Scientist: How can a nanobody grip a surface where greasy side chains lie among charged ones that are costly to strip of water? The target is 50S ribosomal protein L25 from Cyanophyceae.

Target: MSLSIECKKRPENVKGNALRREGLIPATLYGHNGTESMQLMVDQKETALMLREVTVDETVIDVNIPDLSWNGKAVVKEIQAHPWKRNLIHLSFCYVKPEA

Starting nanobody: QLQLQESGPGLVKPSETLSLTCTVSGGSINLIIGSWGWIRQPPGKGLEWIGHIYGGGDTDYNPSLENRVTISVDTSKNQFSLKLSSVTAADTAVYYCARFRFRLIGGDLSLTIYRGQGTLVTVSS

The two are predicted to dock like this:
């Protein structure tokens, strides 16, 4: 299964609720370079469609970040959602080294 | 095994600030991959979400409490905290600190809440 998602760099000093009101979900990608993390945002509708086929820690996806000229493989590591409403709040991606 | 323990005063006077601390053991607070927060249960009522901290320090609060709530983290002590200002008797509740963990298996989203035993905070003169 080949899944992909396009992310953009998250603007500084913008609260998560403001992003979500604009149809975006904040996200974080880590593990690509030591202790560094990238603060990102992704489209809510595209994310919801992708997650229908995802298993946390297992499903490898292609992440494309044009703003940072970065492409790589990752797994979804954590999902934050409202505990009762279940709307998505944040995603965490963990980099996966390519094998070949 | 992850364990969470609430601490703080059990009695708070009206108009003052309720301040609680959650000490985490059996695991580390990681704001990049974790969601850590507070819930409460007023006497005889259901659970109410207060807010959480995640994504490297981002916060979301229950809109009904938003103007009075601050959640913060001290990773060096492996603790996170709740401050609720300008309390009234309506803020009397059992307060729980928690980690919210969502699992996604083939698109099916499930939630596990790792929470403390709870601490009663009474707002009274």
């Amino acid at each position: 299964m080949s899944l992909s998602i396009e992310c953009k760099k998250r603007p500084e000093n913008v609260k998560g609720n403001a992003l979500r009101r604009e149809g975006l979900i904040p996200a974080t990608l880590y593990g690509h370079n030591g202790t560094e993390s990238m603060q990102l945002m992704v489209d809510q509708k595209e994310t919801a469609l992708m997650l229908r086929e995802v298993t946390v820690d297992e499903t490898v996806i292609d992440v494309n970040i044009p703003d940072l000229s970065w492409n790589g493989k990752a797994v979804v590591k954590e999902i934050q959602a409202h505990p009762w409403k279940r709307n998505l709040i944040h995603l965490s991606f963990c980099y996966v080294k390519p094998e070949a | 095994q992850l364990q969470l323990q609430e601490s703080g005063p059990g009695l708070v006077k009206p108009s003052e600030t309720l301040s609680l601390t959650c000490t985490v053991s059996g695991g580390s607070i990681n704001l990049i991959i974790g969601s850590w927060g507070w819930i409460r249960q007023p006497p005889g009522k259901g659970l109410e979400w207060i807010g959480h901290i995640y994504g490297g320090g981002d916060t979301d609060y229950n809109p009904s409490l938003e103007n009075r709530v601050t959640i913060s983290v001290d990773t060096s002590k492996n603790q996170f905290s709740l401050k609720l200002s300008s309390v009234t008797a309506a803020d009397t509740a059992v307060y729980y600190c928690a980690r919210f963990r969502f699992r996604l298996i083939g698109g099916d989203l499930s939630l596990t809440i790792y929470r403390g035993q709870g601490t009663l905070v009474t707002v009274s003169s």

Colleague: It needs nonpolar packing alongside partners for buried polar groups. All structures and binding changes here are computed, not measured. Numbering runs sequentially along each chain, without an antibody scheme.

Scientist: What does p.Ile33Tyr/p.Arg99Ala do to the nanobody? Ile33 in the CDR1 loop touches target Tyr30, and CDR3's Arg99 pairs with target Glu78.

Colleague: Predicted binding is essentially unchanged, so the starting design remains the parent. Tyr33 meets target Glu78 and binder Leu109 meets target Ile79, perhaps offsetting the lost salt bridge.

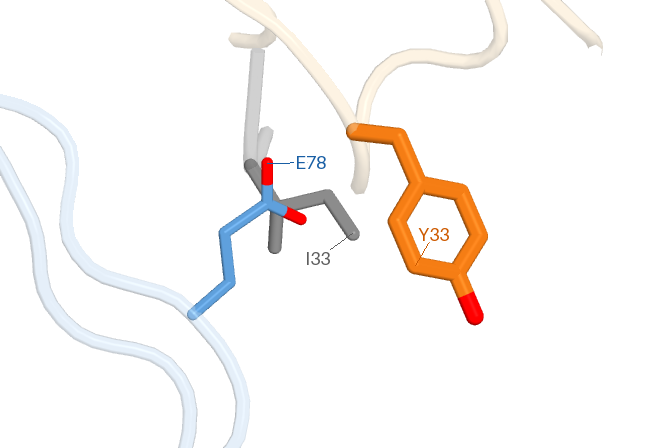
The p.Ile33Tyr swap beside target Glu78, with the old side chain gray, the new orange and target residues blue. Throughout, dashed lines are the polar contacts of just the one model drawn; the description keeps to bonds found in a majority of the models.

Scientist: And p.Asp58Ser/p.Phe100Arg? CDR2's Asp58 pairs with target Arg10, while CDR3's Phe100 rests on target Pro83.

Colleague: This mutant is predicted to diminish binding. Its pose is uncertain, but losing either the charge pair or the ring packing could hurt.

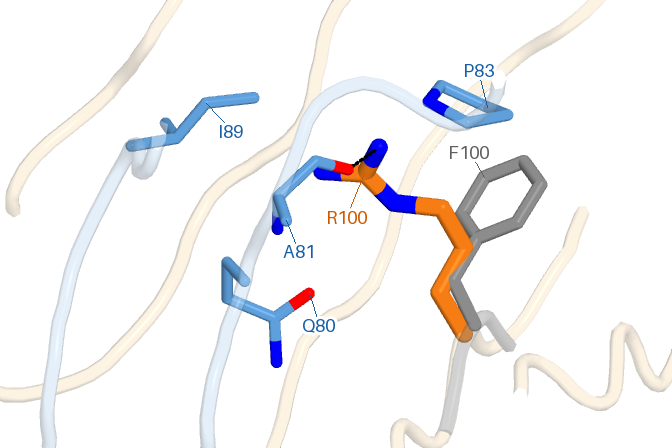
The p.Phe100Arg swap near target Gln80, Ala81, Pro83 and Ile89.

Scientist: What about p.Gly34Tyr/p.Leu104Val? CDR1's Gly34 grazes target Gln80; CDR3's Leu104 nestles against target Leu51, Val54 and Ile79.

Colleague: Modelled binding diminishes, with no reliable pose. Tyrosine may crowd CDR1, or the shorter valine may underfill the hydrophobic patch.

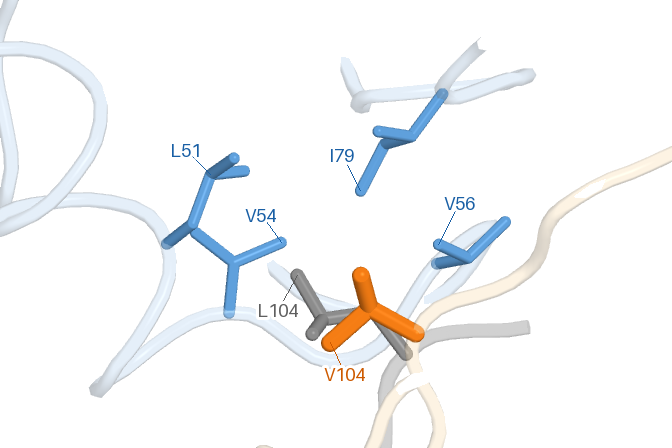
The p.Leu104Val swap among target Leu51, Val54, Val56 and Ile79.

Scientist: Take p.Ile32Asp/p.Phe102Met. CDR1's Ile32 contacts target Thr28 and Ser92; CDR3's Phe102 lies along target Ile79, Gln80 and Ala81.

Colleague: The pair is expected to diminish binding. Placement is unclear, though burying a charge or surrendering a ring could be costly.

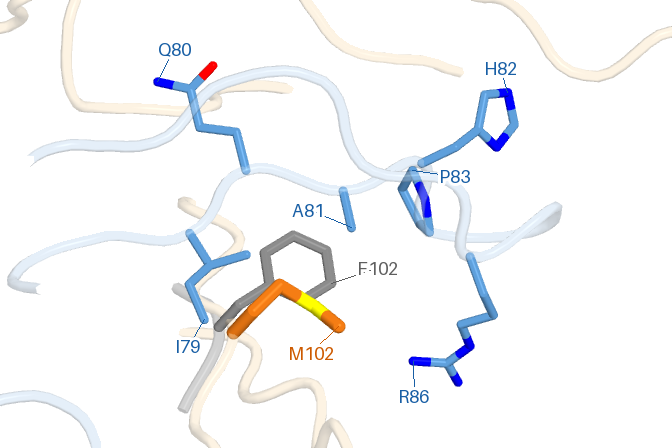
The p.Phe102Met swap near target Ile79, Gln80 and Ala81.

Scientist: And p.Arg99Tyr/p.Gly107Trp in CDR3? Arg99 pairs with target Glu78, and Gly107 hydrogen-bonds to the target backbone at Arg52 and Val54.

Colleague: Predicted binding diminishes here too. Without a dependable pose, strain from replacing flexible glycine is only a guess.

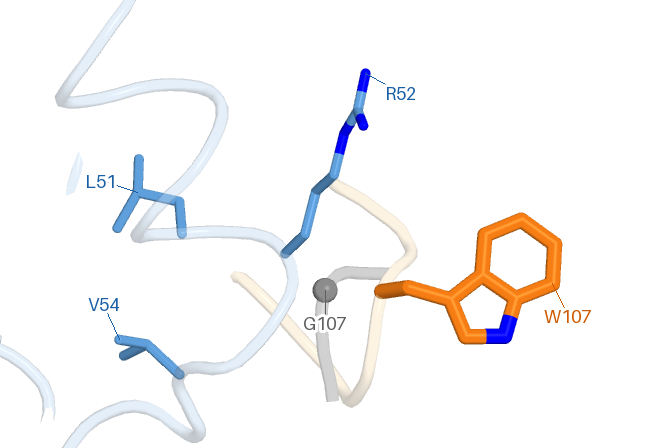
The p.Gly107Trp swap beside target Leu51, Arg52 and Val54.

Scientist: How about p.Ile33Lys/p.Gly56Val? Ile33 touches target Tyr30; CDR2's Gly56 has no stable partner.

Colleague: These swaps are predicted to boost binding, and this mutant becomes the parent. Val56 meets target Gln39, while Lys33 only skims the surface. The backbones of binder Leu31 and Gly34 gain hydrogen bonds to target Gln80. These gains may outweigh CDR3's loss of backbone bonds and the Arg99 salt bridge.

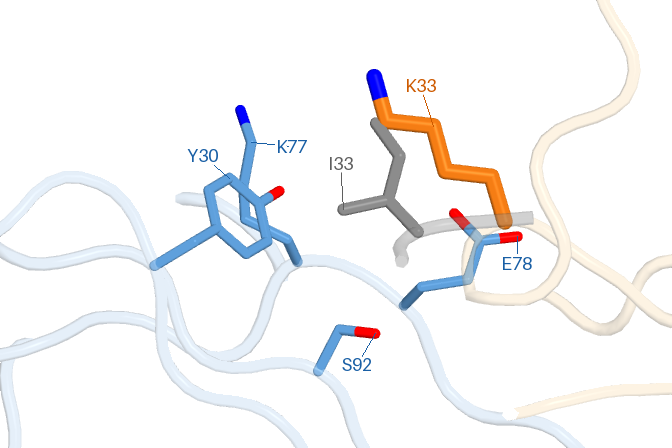
The p.Ile33Lys swap near target Tyr30, Lys77, Glu78 and Ser92.

Scientist: Then p.Val56Leu/p.Leu109Asp? Val56 touches target Gln39, and CDR3's Leu109 touches target Ile79.

Colleague: Computed binding diminishes, and the pose is unresolved. A carboxylate would plausibly suit that isoleucine poorly, though Leu56 may contribute.

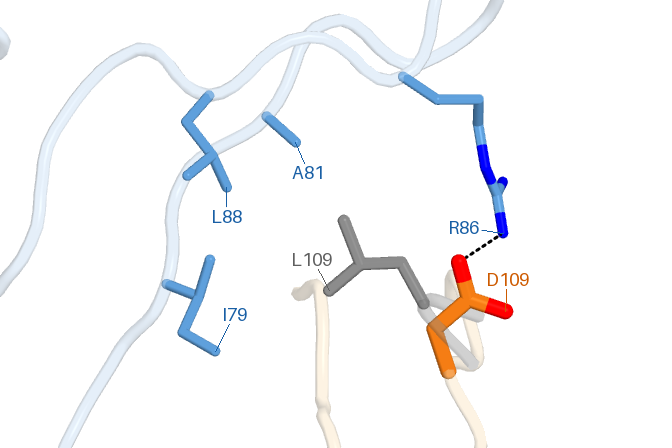
The p.Leu109Asp swap near target Ile79, Ala81, Arg86 and Leu88.

Scientist: Consider p.Ile32Leu/p.Arg103Pro. Ile32 sits against target Thr28, Tyr30 and His90; CDR3's Arg103 makes no lasting contact.

Colleague: A large predicted boost makes this the parent. Leu32 keeps target Thr28, Tyr30 and its backbone bond to Ser92, and binder Gly34 gains a backbone bond to target Glu78. Leucine may settle CDR1, or proline may stiffen CDR3; neither swap is isolated.

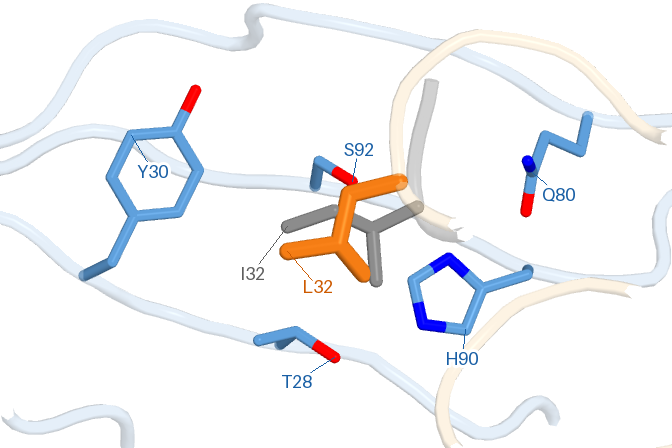
The p.Ile32Leu swap among target Thr28, Tyr30, His90 and Ser92.

Scientist: What of p.Phe102Leu/p.Leu104Pro? Phe102 now covers target Ala81, His82 and Pro83; Leu104 covers target Val54, Val56 and Ile79.

Colleague: Binding is predicted to diminish sharply. Leu102 retains only target Ala81, Pro104 only target Val56, and binder Leu109 leaves target Ile79. The smaller side chains probably cover too little nonpolar surface.

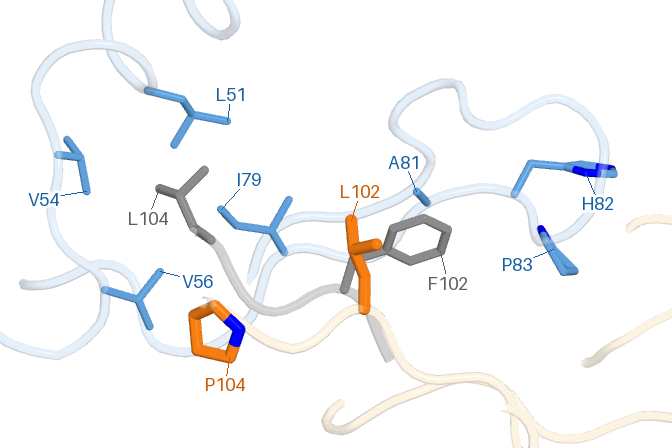
The p.Phe102Leu/p.Leu104Pro swaps near target Val54, Val56, Ile79, Ala81 and Pro83.

Scientist: And p.Ser35Asn/p.Tyr54Asp? CDR1's Ser35 brushes target Gln80; CDR2's Tyr54 hydrogen-bonds to target Arg20 and lies against Ile89 and His90.

Colleague: They greatly diminish modelled binding. Asn35 bonds to target Gln80 and Asp54 pairs with target Arg10, but the tyrosine contacts and binder Leu32's packing disappear. The new contacts apparently cannot compensate.

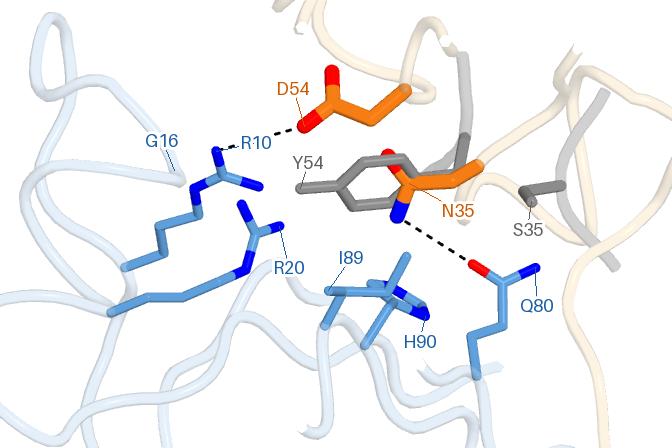
The p.Ser35Asn/p.Tyr54Asp swaps near target Arg10, Arg20, Gln80, Ile89 and His90.

Scientist: What about p.Gly57Arg, at a CDR2 position without a steady target contact?

Colleague: It is predicted to boost binding and is carried forward as the parent. Arginine finds no steady partner either, so contacts don't explain the gain.

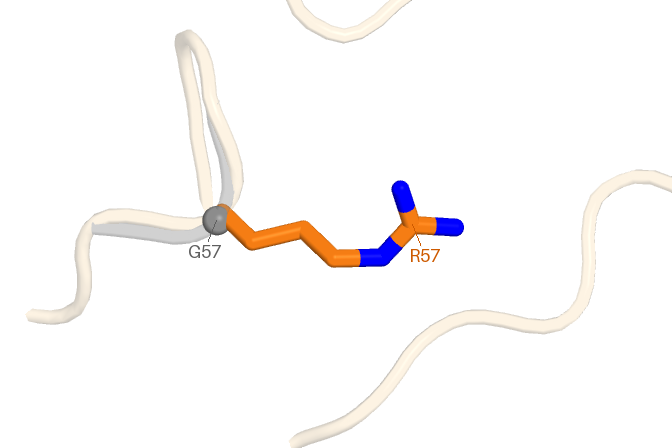
The p.Gly57Arg swap, with no target residue close enough to draw.

Scientist: And p.Lys33Arg/p.Val56Gly? Lys33 skims target Glu78 and Gln80; binder Val56 touches target Gln39.

Colleague: Expected binding diminishes steeply. Arg33 stays peripheral, while Gly56 loses the packing. That loss is a plausible cause, but arginine could share responsibility.

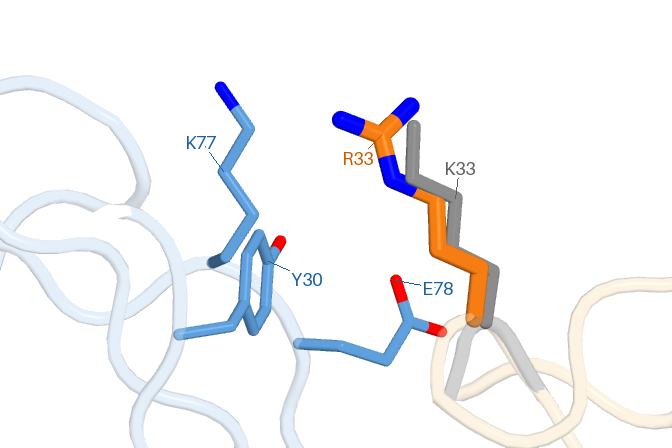
The p.Lys33Arg swap near target Tyr30, Lys77 and Glu78.

Scientist: How does p.Ser35Asp fare, where serine just brushes target Gln80?

Colleague: It strongly diminishes predicted binding. Asp35 hydrogen-bonds to that glutamine, yet binder Trp49 loses target Pro83. Dehydrating the charge may cost more than the bond returns.

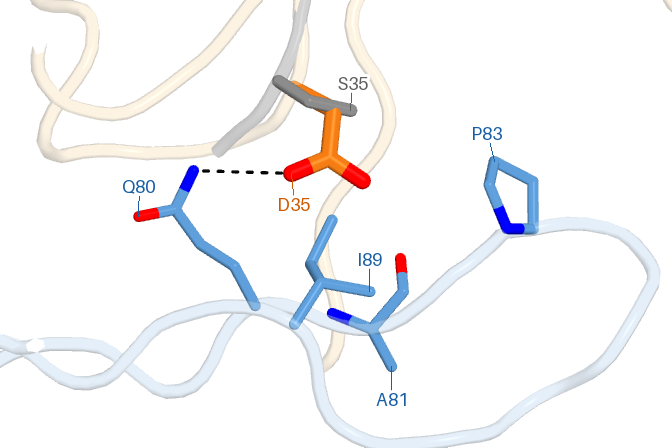
The p.Ser35Asp swap near target Gln80, Ala81, Pro83 and Ile89.

Scientist: And p.Leu32Asn? Leu32 rests against target Thr28 and Tyr30.

Colleague: Binding is expected to diminish. Asn32 adds a hydrogen bond to target Thr28 but loses Tyr30, suggesting that nonpolar contact matters more here.

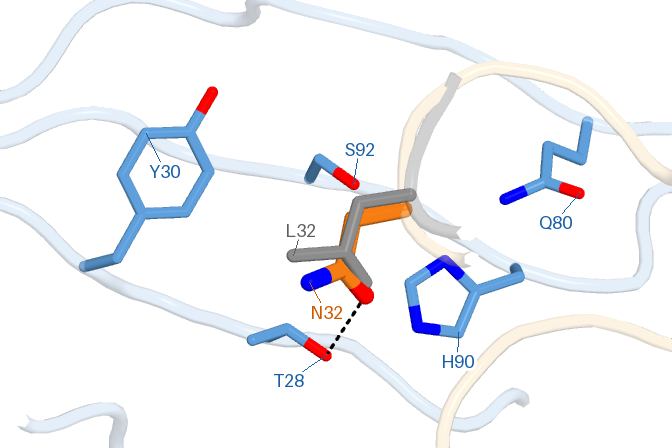
The p.Leu32Asn swap among target Thr28, Tyr30, His90 and Ser92.

Scientist: Take p.Val56Leu/p.Leu111Phe. Binder Val56 meets target Gln39; CDR3's Leu111 meets target Pro83.

Colleague: The prediction is greatly diminished binding. Both contacts persist and Phe111 reaches target Arg86, but binder Asp58 loses its hydrogen bond to target Gly16's backbone. Extra bulk may displace CDR2.

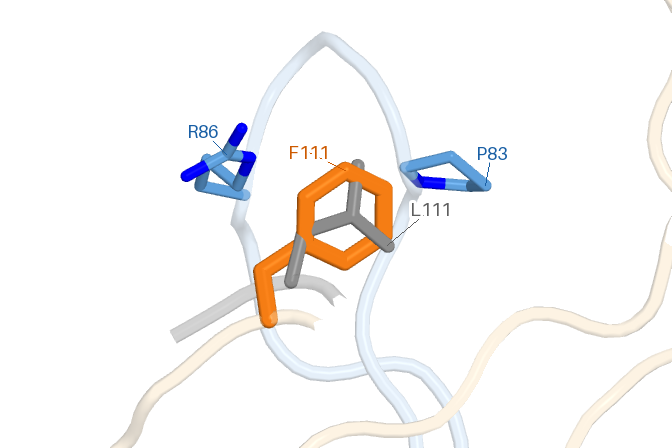
The p.Leu111Phe swap beside target Pro83 and Arg86.

Scientist: What about p.Lys33Ile? Lys33 only grazes target Glu78 and Gln80.

Colleague: Restoring isoleucine is predicted to diminish binding severely. It touches target Tyr30 and Ser92, but the backbone bonds from binder Leu31 to target Gln80 and binder Gly34 to target Glu78 vanish. Lysine may support a loop position that allows them.

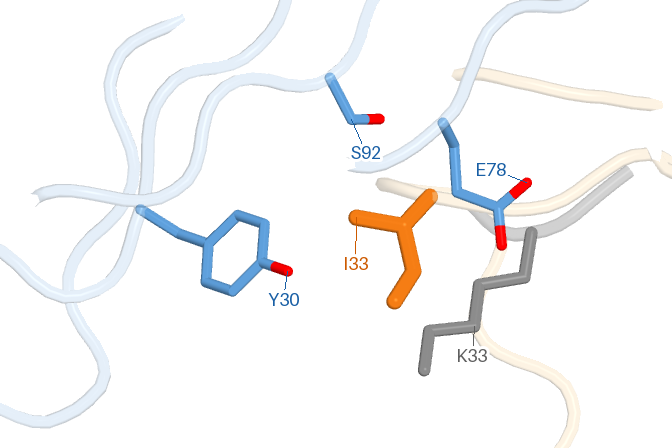
The p.Lys33Ile swap near target Tyr30, Glu78 and Ser92.

Scientist: Which design is best overall?

Colleague: The parent carrying p.Ile32Leu/p.Ile33Lys/p.Gly56Val/p.Gly57Arg/p.Arg103Pro. Together these swaps are predicted to boost binding greatly over the start, with a confidently modelled interface.

Final nanobody: QLQLQESGPGLVKPSETLSLTCTVSGGSINLLKGSWGWIRQPPGKGLEWIGHIYGVRDTDYNPSLENRVTISVDTSKNQFSLKLSSVTAADTAVYYCARFRFPLIGGDLSLTIYRGQGTLVTVSS

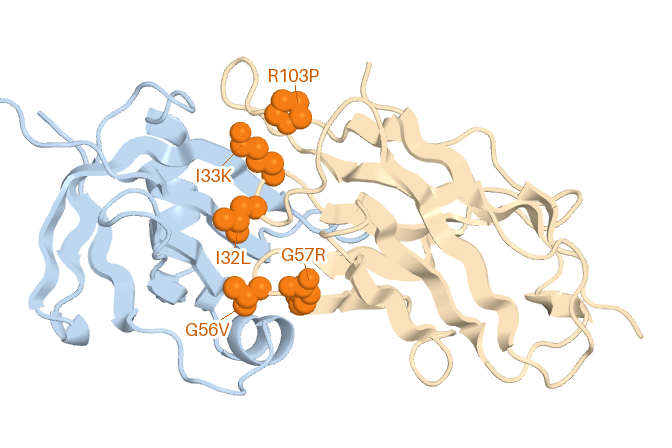
The final complex, with the target pale blue, the binder pale orange and side chains changed from the start as orange spheres.

Scientist: So what does this target want from a binder?

Colleague: The predictions favor nonpolar packing framed by polar bonds. In CDR1, that means Leu32 against target Thr28 and Tyr30, lysine over isoleucine at 33, small neutral Ser35, and backbone bonds to target Glu78, Gln80 and Ser92.

Framework Trp49 and CDR3's Phe100, Phe102 and Leu111 surround target Pro83, while binder Leu104 and Leu109 cover target Ile79. CDR2 offers aromatic Tyr54, compact Val56, and acidic Asp58 and Asp60 facing target Arg10 and Arg20; binder Arg101 pairs with target Glu78. Those roles rest on contacts or paired swaps, whereas binder Arg57 is favored on its own, for unclear reasons.

The predictions disfavor trimming CDR3's hydrophobic side chains, enlarging binder positions 56 and 111 together, placing aspartate at 35, and trading packing for an extra hydrogen bond.